Mutations in a minibinder against a bacterial molybdenum-pterin binding protein

The starting design is a helical minibinder of 94 residues that lays its first helix across strands and a loop of the target, a bacterial molybdenum-pterin binding protein. All structures and binding outcomes here are computed predictions, and none has been measured in the laboratory.

Target sequence: MNAIHGRVKRIRSLNGVSQVEVKTDLGDLYTVVLSAPHHAAFVEEGRRVECVVKESSIILMKEKTPCINTFVGVVKSVERGSVLSLVKLTCAGLELKVMLLTKQLDALGISEGEQVYVFVPPLQVALEAIHE

Starting design: MKDFDEKNPEAREAARFLIRHDAIDFSARYPKKMEAFYRAGRLDTFILMAFGSAVSEAEMELGQRVPKSLYAAYLKTVRKAVKEELAKYLRENN

This is the structural model for those sequences.
Amino acid sequence: MNAIHGRVKRIRSLNGVSQVEVKTDLGDLYTVVLSAPHHAAFVEEGRRVECVVKESSIILMKEKTPCINTFVGVVKSVERGSVLSLVKLTCAGLELKVMLLTKQLDALGISEGEQVYVFVPPLQVALEAIHE
Amino acid sequence: MKDFDEKNPEAREAARFLIRHDAIDFSARYPKKMEAFYRAGRLDTFILMAFGSAVSEAEMELGQRVPKSLYAAYLKTVRKAVKEELAKYLRENN
Repeated sequence: MNAIHGRVKRIRSLNGVSQVEVKTDLGDLYTVVLSAPHHAAFVEEGRRVECVVKESSIILMKEKTPCINTFVGVVKSVERGSVLSLVKLTCAGLELKVMLLTKQLDALGISEGEQVYVFVPPLQVALEAIHE
Repeated sequence: MKDFDEKNPEAREAARFLIRHDAIDFSARYPKKMEAFYRAGRLDTFILMAFGSAVSEAEMELGQRVPKSLYAAYLKTVRKAVKEELAKYLRENN
């Protein structure tokens, strides 16, 4: 799991579907919350939240694409398996982890120290409350 | 949902890789609990909790069950991962 601390910046809601913009050290991170009012009470402007996303849900790219939730990083390490690989990135001082097929890693042709891009799909981000 | 073929070396290695990673994440997510179990002489209980979580997560990612015949080997993988994370945590927090 990747956990990215942030603060709810903006919420735009329509019929129980909310687009939530979270200010993080990565920049602005968009997510979608499908909620009844009782289940998402903690999702309100100014609240501290944790943005949780699976390593396998993050898309690693060699080239920048003009897209929301796209961030630049530098490859810190690659743990290569025969089927799956884990790539650790430094993005704005944060560590992000990406898991992908080793065939995809080889197709991208990336190595330690390279600049890369990640896309974090908004529907794959879960928000958790931070209890203070 | 069916067991993956335990005779397939790629399937075994993919599962081992996922299980190791999920055990590391479990340890990093609950470092105070890990330390508390360790100091109580019950680290093996924490290792079993991490193992149960890691196998469950790997099964969801694979869409297949982990054969029970592989559990002993994967438990060794999880034990090593937890002990490494514990050692790292104690160095950074002493």

On the binder's helix 1, Phe17, Leu18 and His21 cover a hydrophobic patch formed by the target's Leu84, Leu86 and Met99, while Glu10 and Ala14 rest against target Val83. Binder Arg20 and Asp25 form salt bridges with target Glu79 and Lys97, respectively. From helix 3, binder Glu61 hydrogen-bonds to target Ser56. This design begins as the current lead, and each mutation is made in, and compared with, the lead at that point.

Is R29Q harmful or helpful?

Result: Neither, apparently, as predicted binding is about the same. Binder Arg29, on helix 1, only grazes target Met1, and glutamine makes no lasting contact, so there seems little to lose. Arg29 stays.

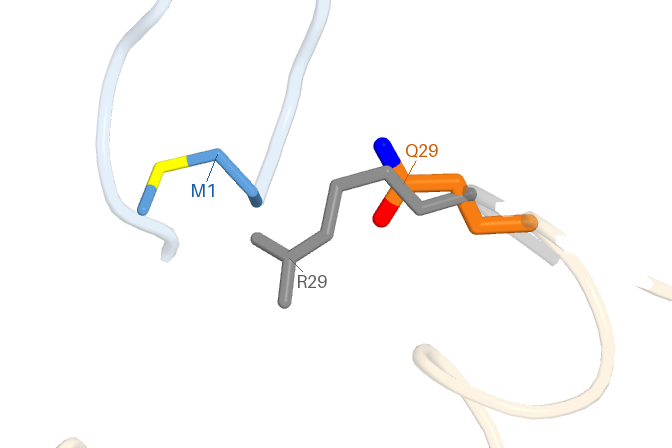
R29Q near target Met1, with the old side chain in gray, the new one in orange and the target in blue. Each close-up shows one of several predicted models, with close polar atoms joined by dashes; the description keeps to bonds found in a majority of the models.

Suppose someone swaps in A28E. Is that an upgrade for binding?

Result: Yes, a large predicted upgrade. Binder Ala28, on helix 1, has no stable contact, whereas the longer, negatively charged glutamate forms a salt bridge with target Lys97. Bridges also appear from binder Arg29 to target Glu128 and from binder Glu57 to target Lys54, so the gain may reflect better charge pairing across the interface. This design becomes the current lead.

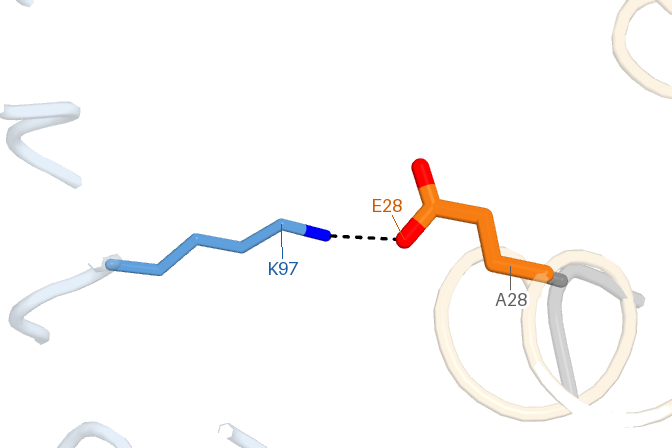
A28E shown with target Lys97.

What happens to binding in the K80Q variant?

Result: It likely stays put. Neither lysine nor glutamine at this position on the binder's helix 4 engages the target, which fits the unchanged prediction. The current lead keeps Lys80.

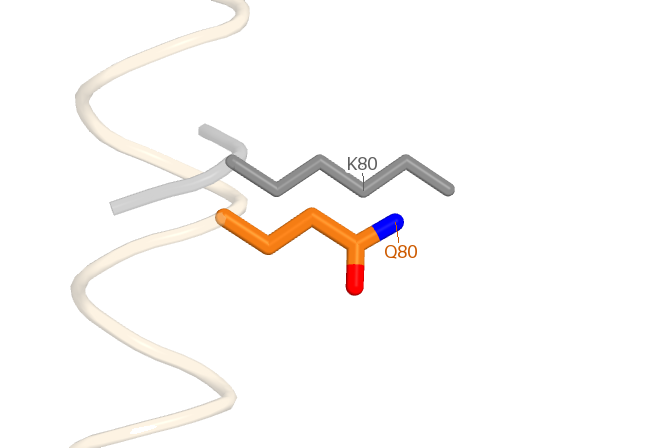
K80Q, with no target residue close enough to draw.

Does the binder bind the target better with F17H?

Result: No, it is predicted to bind far worse. Binder Phe17 lies against target Glu79, Gly81, Leu84, Ser85, Leu86 and Met99. With histidine, the binder cannot be placed reliably, so its contacts are unknown. A smaller, more polar ring is probably a poor match for this largely hydrophobic surface. Phe17 stays.

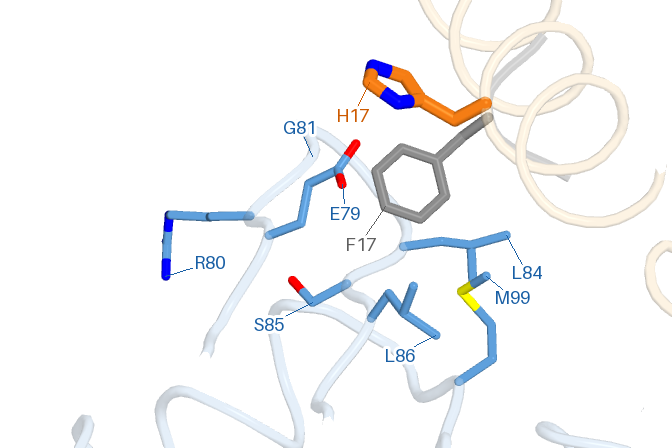
F17H among target Glu79, Gly81, Leu84, Leu86 and Met99.

Is R20K harmful or helpful?

Result: Helpful, apparently, with better predicted binding. Both arginine and lysine at this helix 1 position form a salt bridge with target Glu79, so the contacts do not explain the gain. This design becomes the current lead, carrying both A28E and R20K.

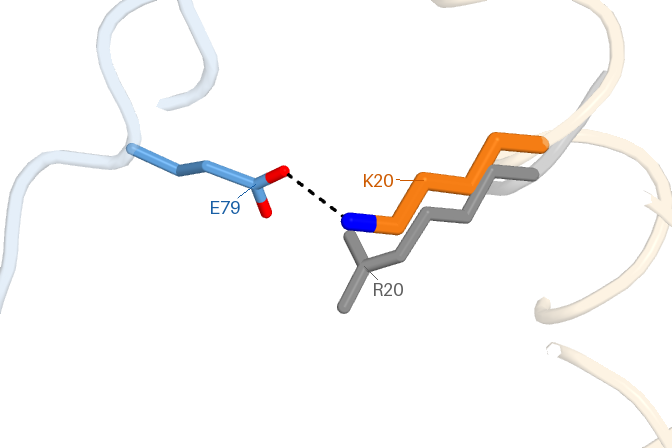
R20K shown with target Glu79.

Would swapping in H21F be an upgrade for binding?

Result: No, a predicted downgrade. In the current lead, binder His21 touches target Leu86 and Met99 and hydrogen-bonds to Glu79. Phenylalanine touches the same residues but cannot form the hydrogen bond. This suggests that the border between the hydrophobic patch and its charged surroundings suits a ring with polar atoms. His21 stays.

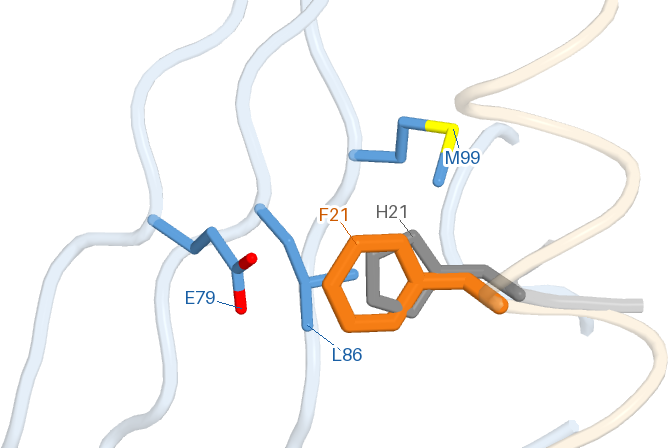
H21F with target Glu79, Leu86 and Met99.

What happens to binding in the F17L variant?

Result: It is predicted to fall sharply. Leucine still reaches target Glu79, Leu84 and Met99, but loses the ring's contacts with Gly81, Ser85 and Leu86. Binder Glu13 gains contact with target Gly81 and hydrogen bonds to Ser82, without making up the difference. Hydrophobic character alone seems insufficient here, and the broad, flat shape of phenylalanine probably matters. The mutation is dropped.

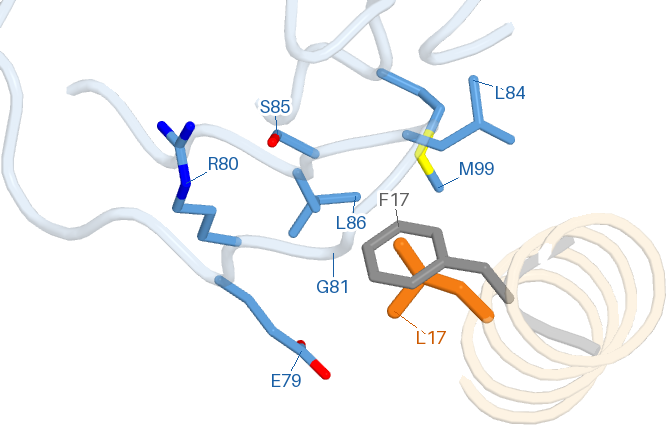
F17L among target Glu79, Gly81, Leu84, Ser85, Leu86 and Met99.

Does the binder bind the target better with L18M?

Result: No, about the same in the prediction. Binder Leu18 nestles against target Leu84 and Met99, while methionine keeps only the Leu84 contact. This position appears to accept another hydrophobic side chain of similar size. The current lead keeps Leu18.

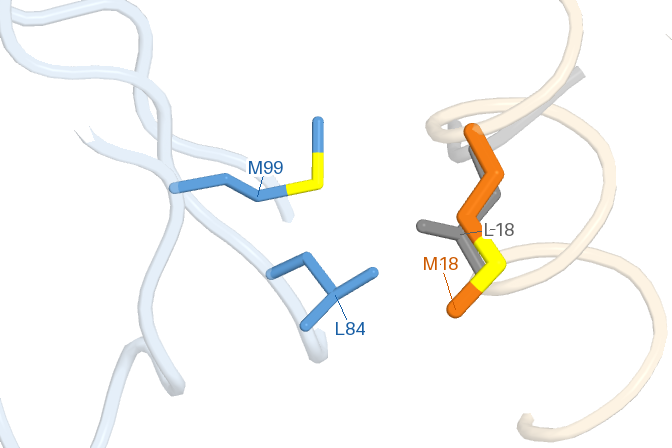
L18M with target Leu84 and Met99.

Is S53Y harmful or helpful?

Result: Neither, according to the prediction. Binder Ser53, on helix 3, has no lasting contact with the target, and even the much larger tyrosine only brushes target Met1, presumably too lightly to matter. Ser53 stays.

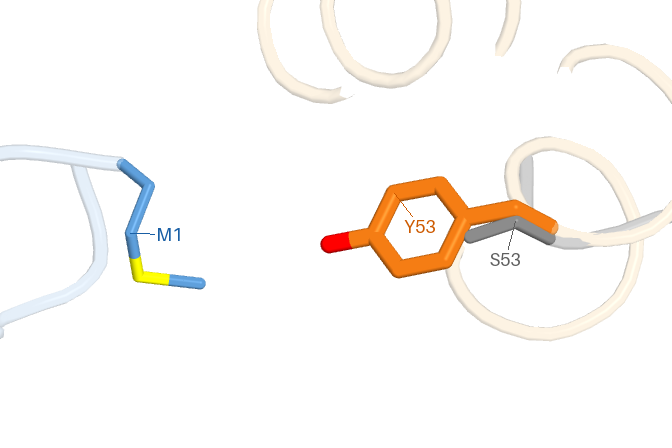
S53Y shown with target Met1.

Suppose someone swaps in F17P. Is that an upgrade for binding?

Result: No, a large predicted downgrade. No dependable bound arrangement emerges, so there are no new contacts to inspect. Proline removes the ring that covers the target's hydrophobic patch. It also lacks the backbone amide hydrogen that a helix relies on, so it may distort helix 1. The current lead is unchanged.

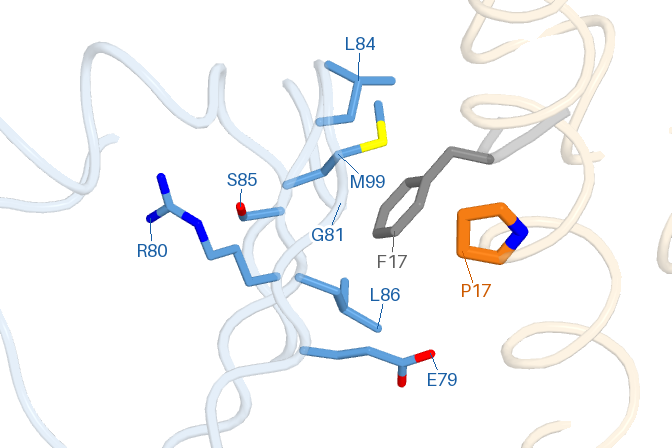
F17P among target Glu79, Gly81, Leu84, Leu86 and Met99.

What happens to binding in the E28W variant?

Result: It is expected to go down. Binder Glu28 pairs with target Lys97, and tryptophan trades that salt bridge for contact with target Met1 and Ala3. Since both small alanine and bulky tryptophan fare worse than glutamate, negative charge is probably what counts at this position. Glu28 stays.

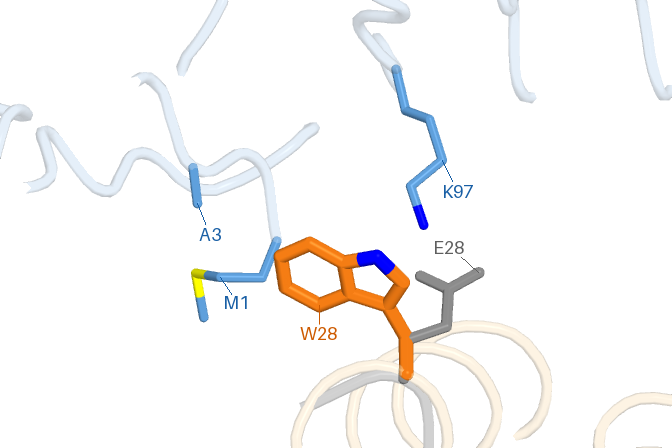
E28W with target Met1, Ala3 and Lys97.

Does the binder bind the target better with T45Q?

Result: No, modelled binding is about the same. Binder Thr45, on helix 3, makes no sustained contact with the target, and the longer glutamine finds none either. The mutation is not carried forward.

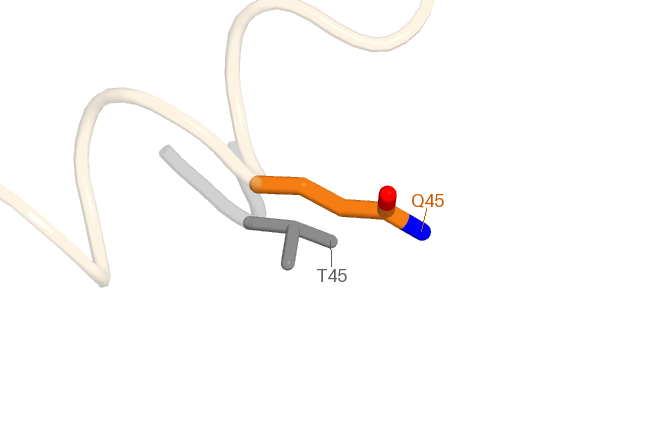
T45Q, with no target residue near enough to show.

Is E61Q harmful or helpful?

Result: Neither, apparently, as predicted binding holds level. In the current lead, binder Glu61 forms a salt bridge with target Lys54. Neutral glutamine hydrogen-bonds to target Ser56 instead, so either the bridge contributes little or the new bond compensates. Glu61 stays.

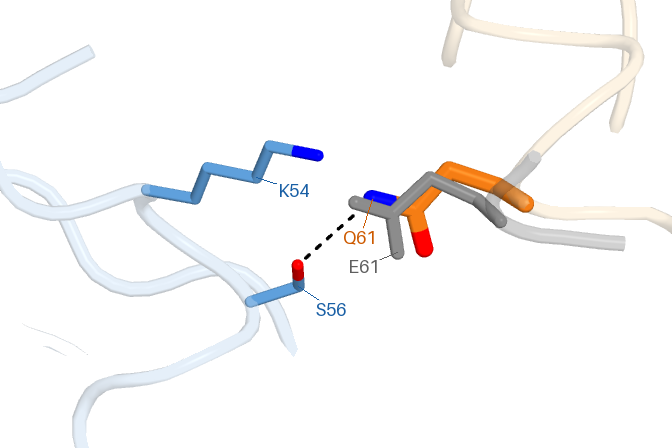
E61Q with target Lys54 and Ser56.

Would swapping in E61R be an upgrade for binding?

Result: No, a computed downgrade. Like glutamine, arginine gives up the salt bridge and hydrogen-bonds to target Ser56, but it also brings a positive charge close to target Lys54. Because glutamine is tolerated, repulsion is a likelier cause than the missing bridge. The current lead stands.

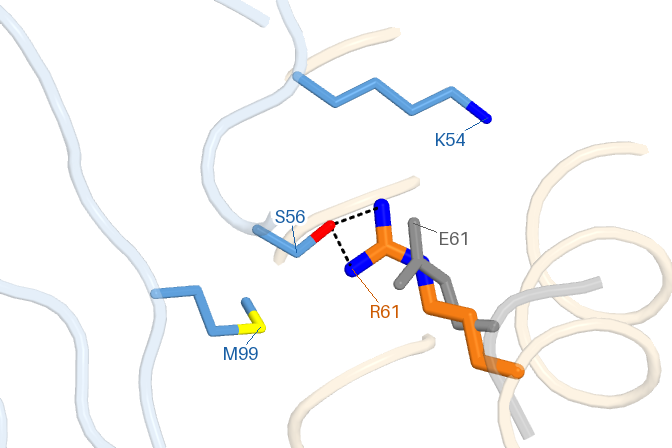
E61R with target Lys54, Ser56 and Met99.

What happens to binding in the H21N variant?

Result: It is predicted to go down. Asparagine hydrogen-bonds to target Glu55 in place of Glu79 and still touches Met99, but loses the contact that binder His21 makes with Leu86. Taken with H21F, this suggests that the position needs both a hydrogen bond and the packing of a ring. His21 stays.

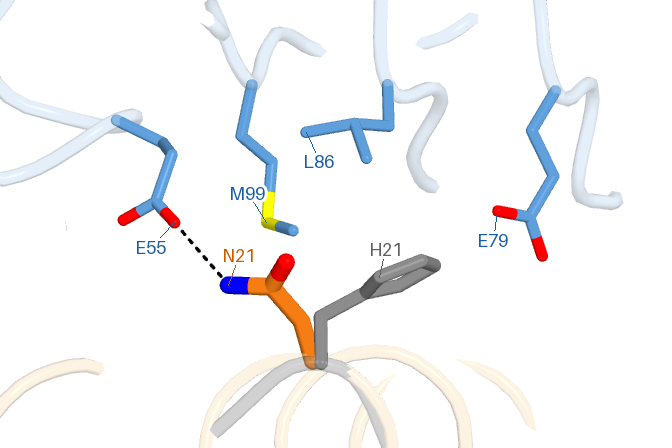
H21N with target Glu55, Glu79, Leu86 and Met99.

Does the binder bind the target better with H21R?

Result: No, predicted binding is far worse. Arginine forms a salt bridge with target Glu55 and still touches Leu86, but loses histidine's contacts with Glu79 and Met99. Its positive charge also sits near target Lys97, and the bridge from binder Asp25 to that lysine disappears. These costs probably outweigh the new charge pair. The mutation is dropped.

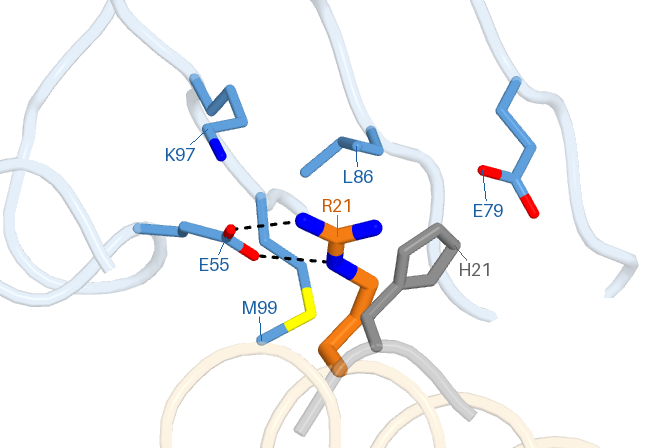
H21R with target Glu55, Glu79, Leu86, Lys97 and Met99.

The best design overall carries A28E and R20K. It is predicted to bind far better than the starting design, and its interface is modelled with confidence.

Final design: MKDFDEKNPEAREAARFLIKHDAIDFSERYPKKMEAFYRAGRLDTFILMAFGSAVSEAEMELGQRVPKSLYAAYLKTVRKAVKEELAKYLRENN

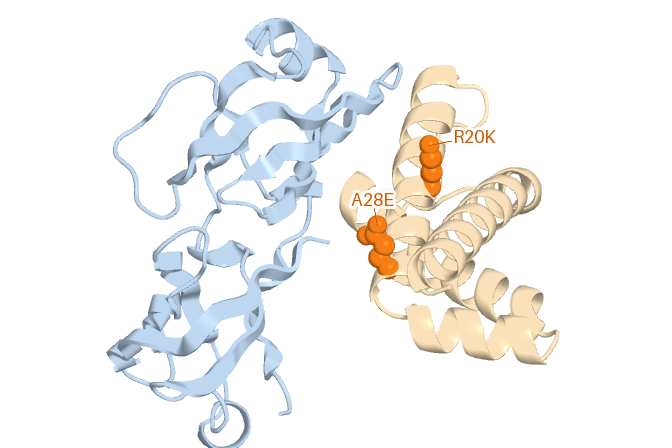
The whole final complex, with the target in pale blue, the binder in pale orange and the changed side chains, Lys20 and Glu28, as orange spheres.

The predictions favor a binder whose helix 1 covers the target's Leu84, Leu86 and Met99 with closely fitting side chains. Binder position 17 wants the broad, nonpolar ring of phenylalanine, with histidine, leucine and proline all far behind. Position 21 does best with histidine, which can both pack and hydrogen-bond, while position 18 accepts leucine or methionine.

Around that patch, the predictions favor complementary charges: glutamate at binder position 28, joining Asp25 at target Lys97, and lysine over arginine at binder position 20, facing target Glu79. Binder position 61 can be glutamate or glutamine, and the mutations tried at peripheral positions 45, 53 and 80 make little difference. The changes to avoid are replacing Phe17, trading Glu28's charge for bulk, and placing positive side chains beside the target's Lys54 or Lys97.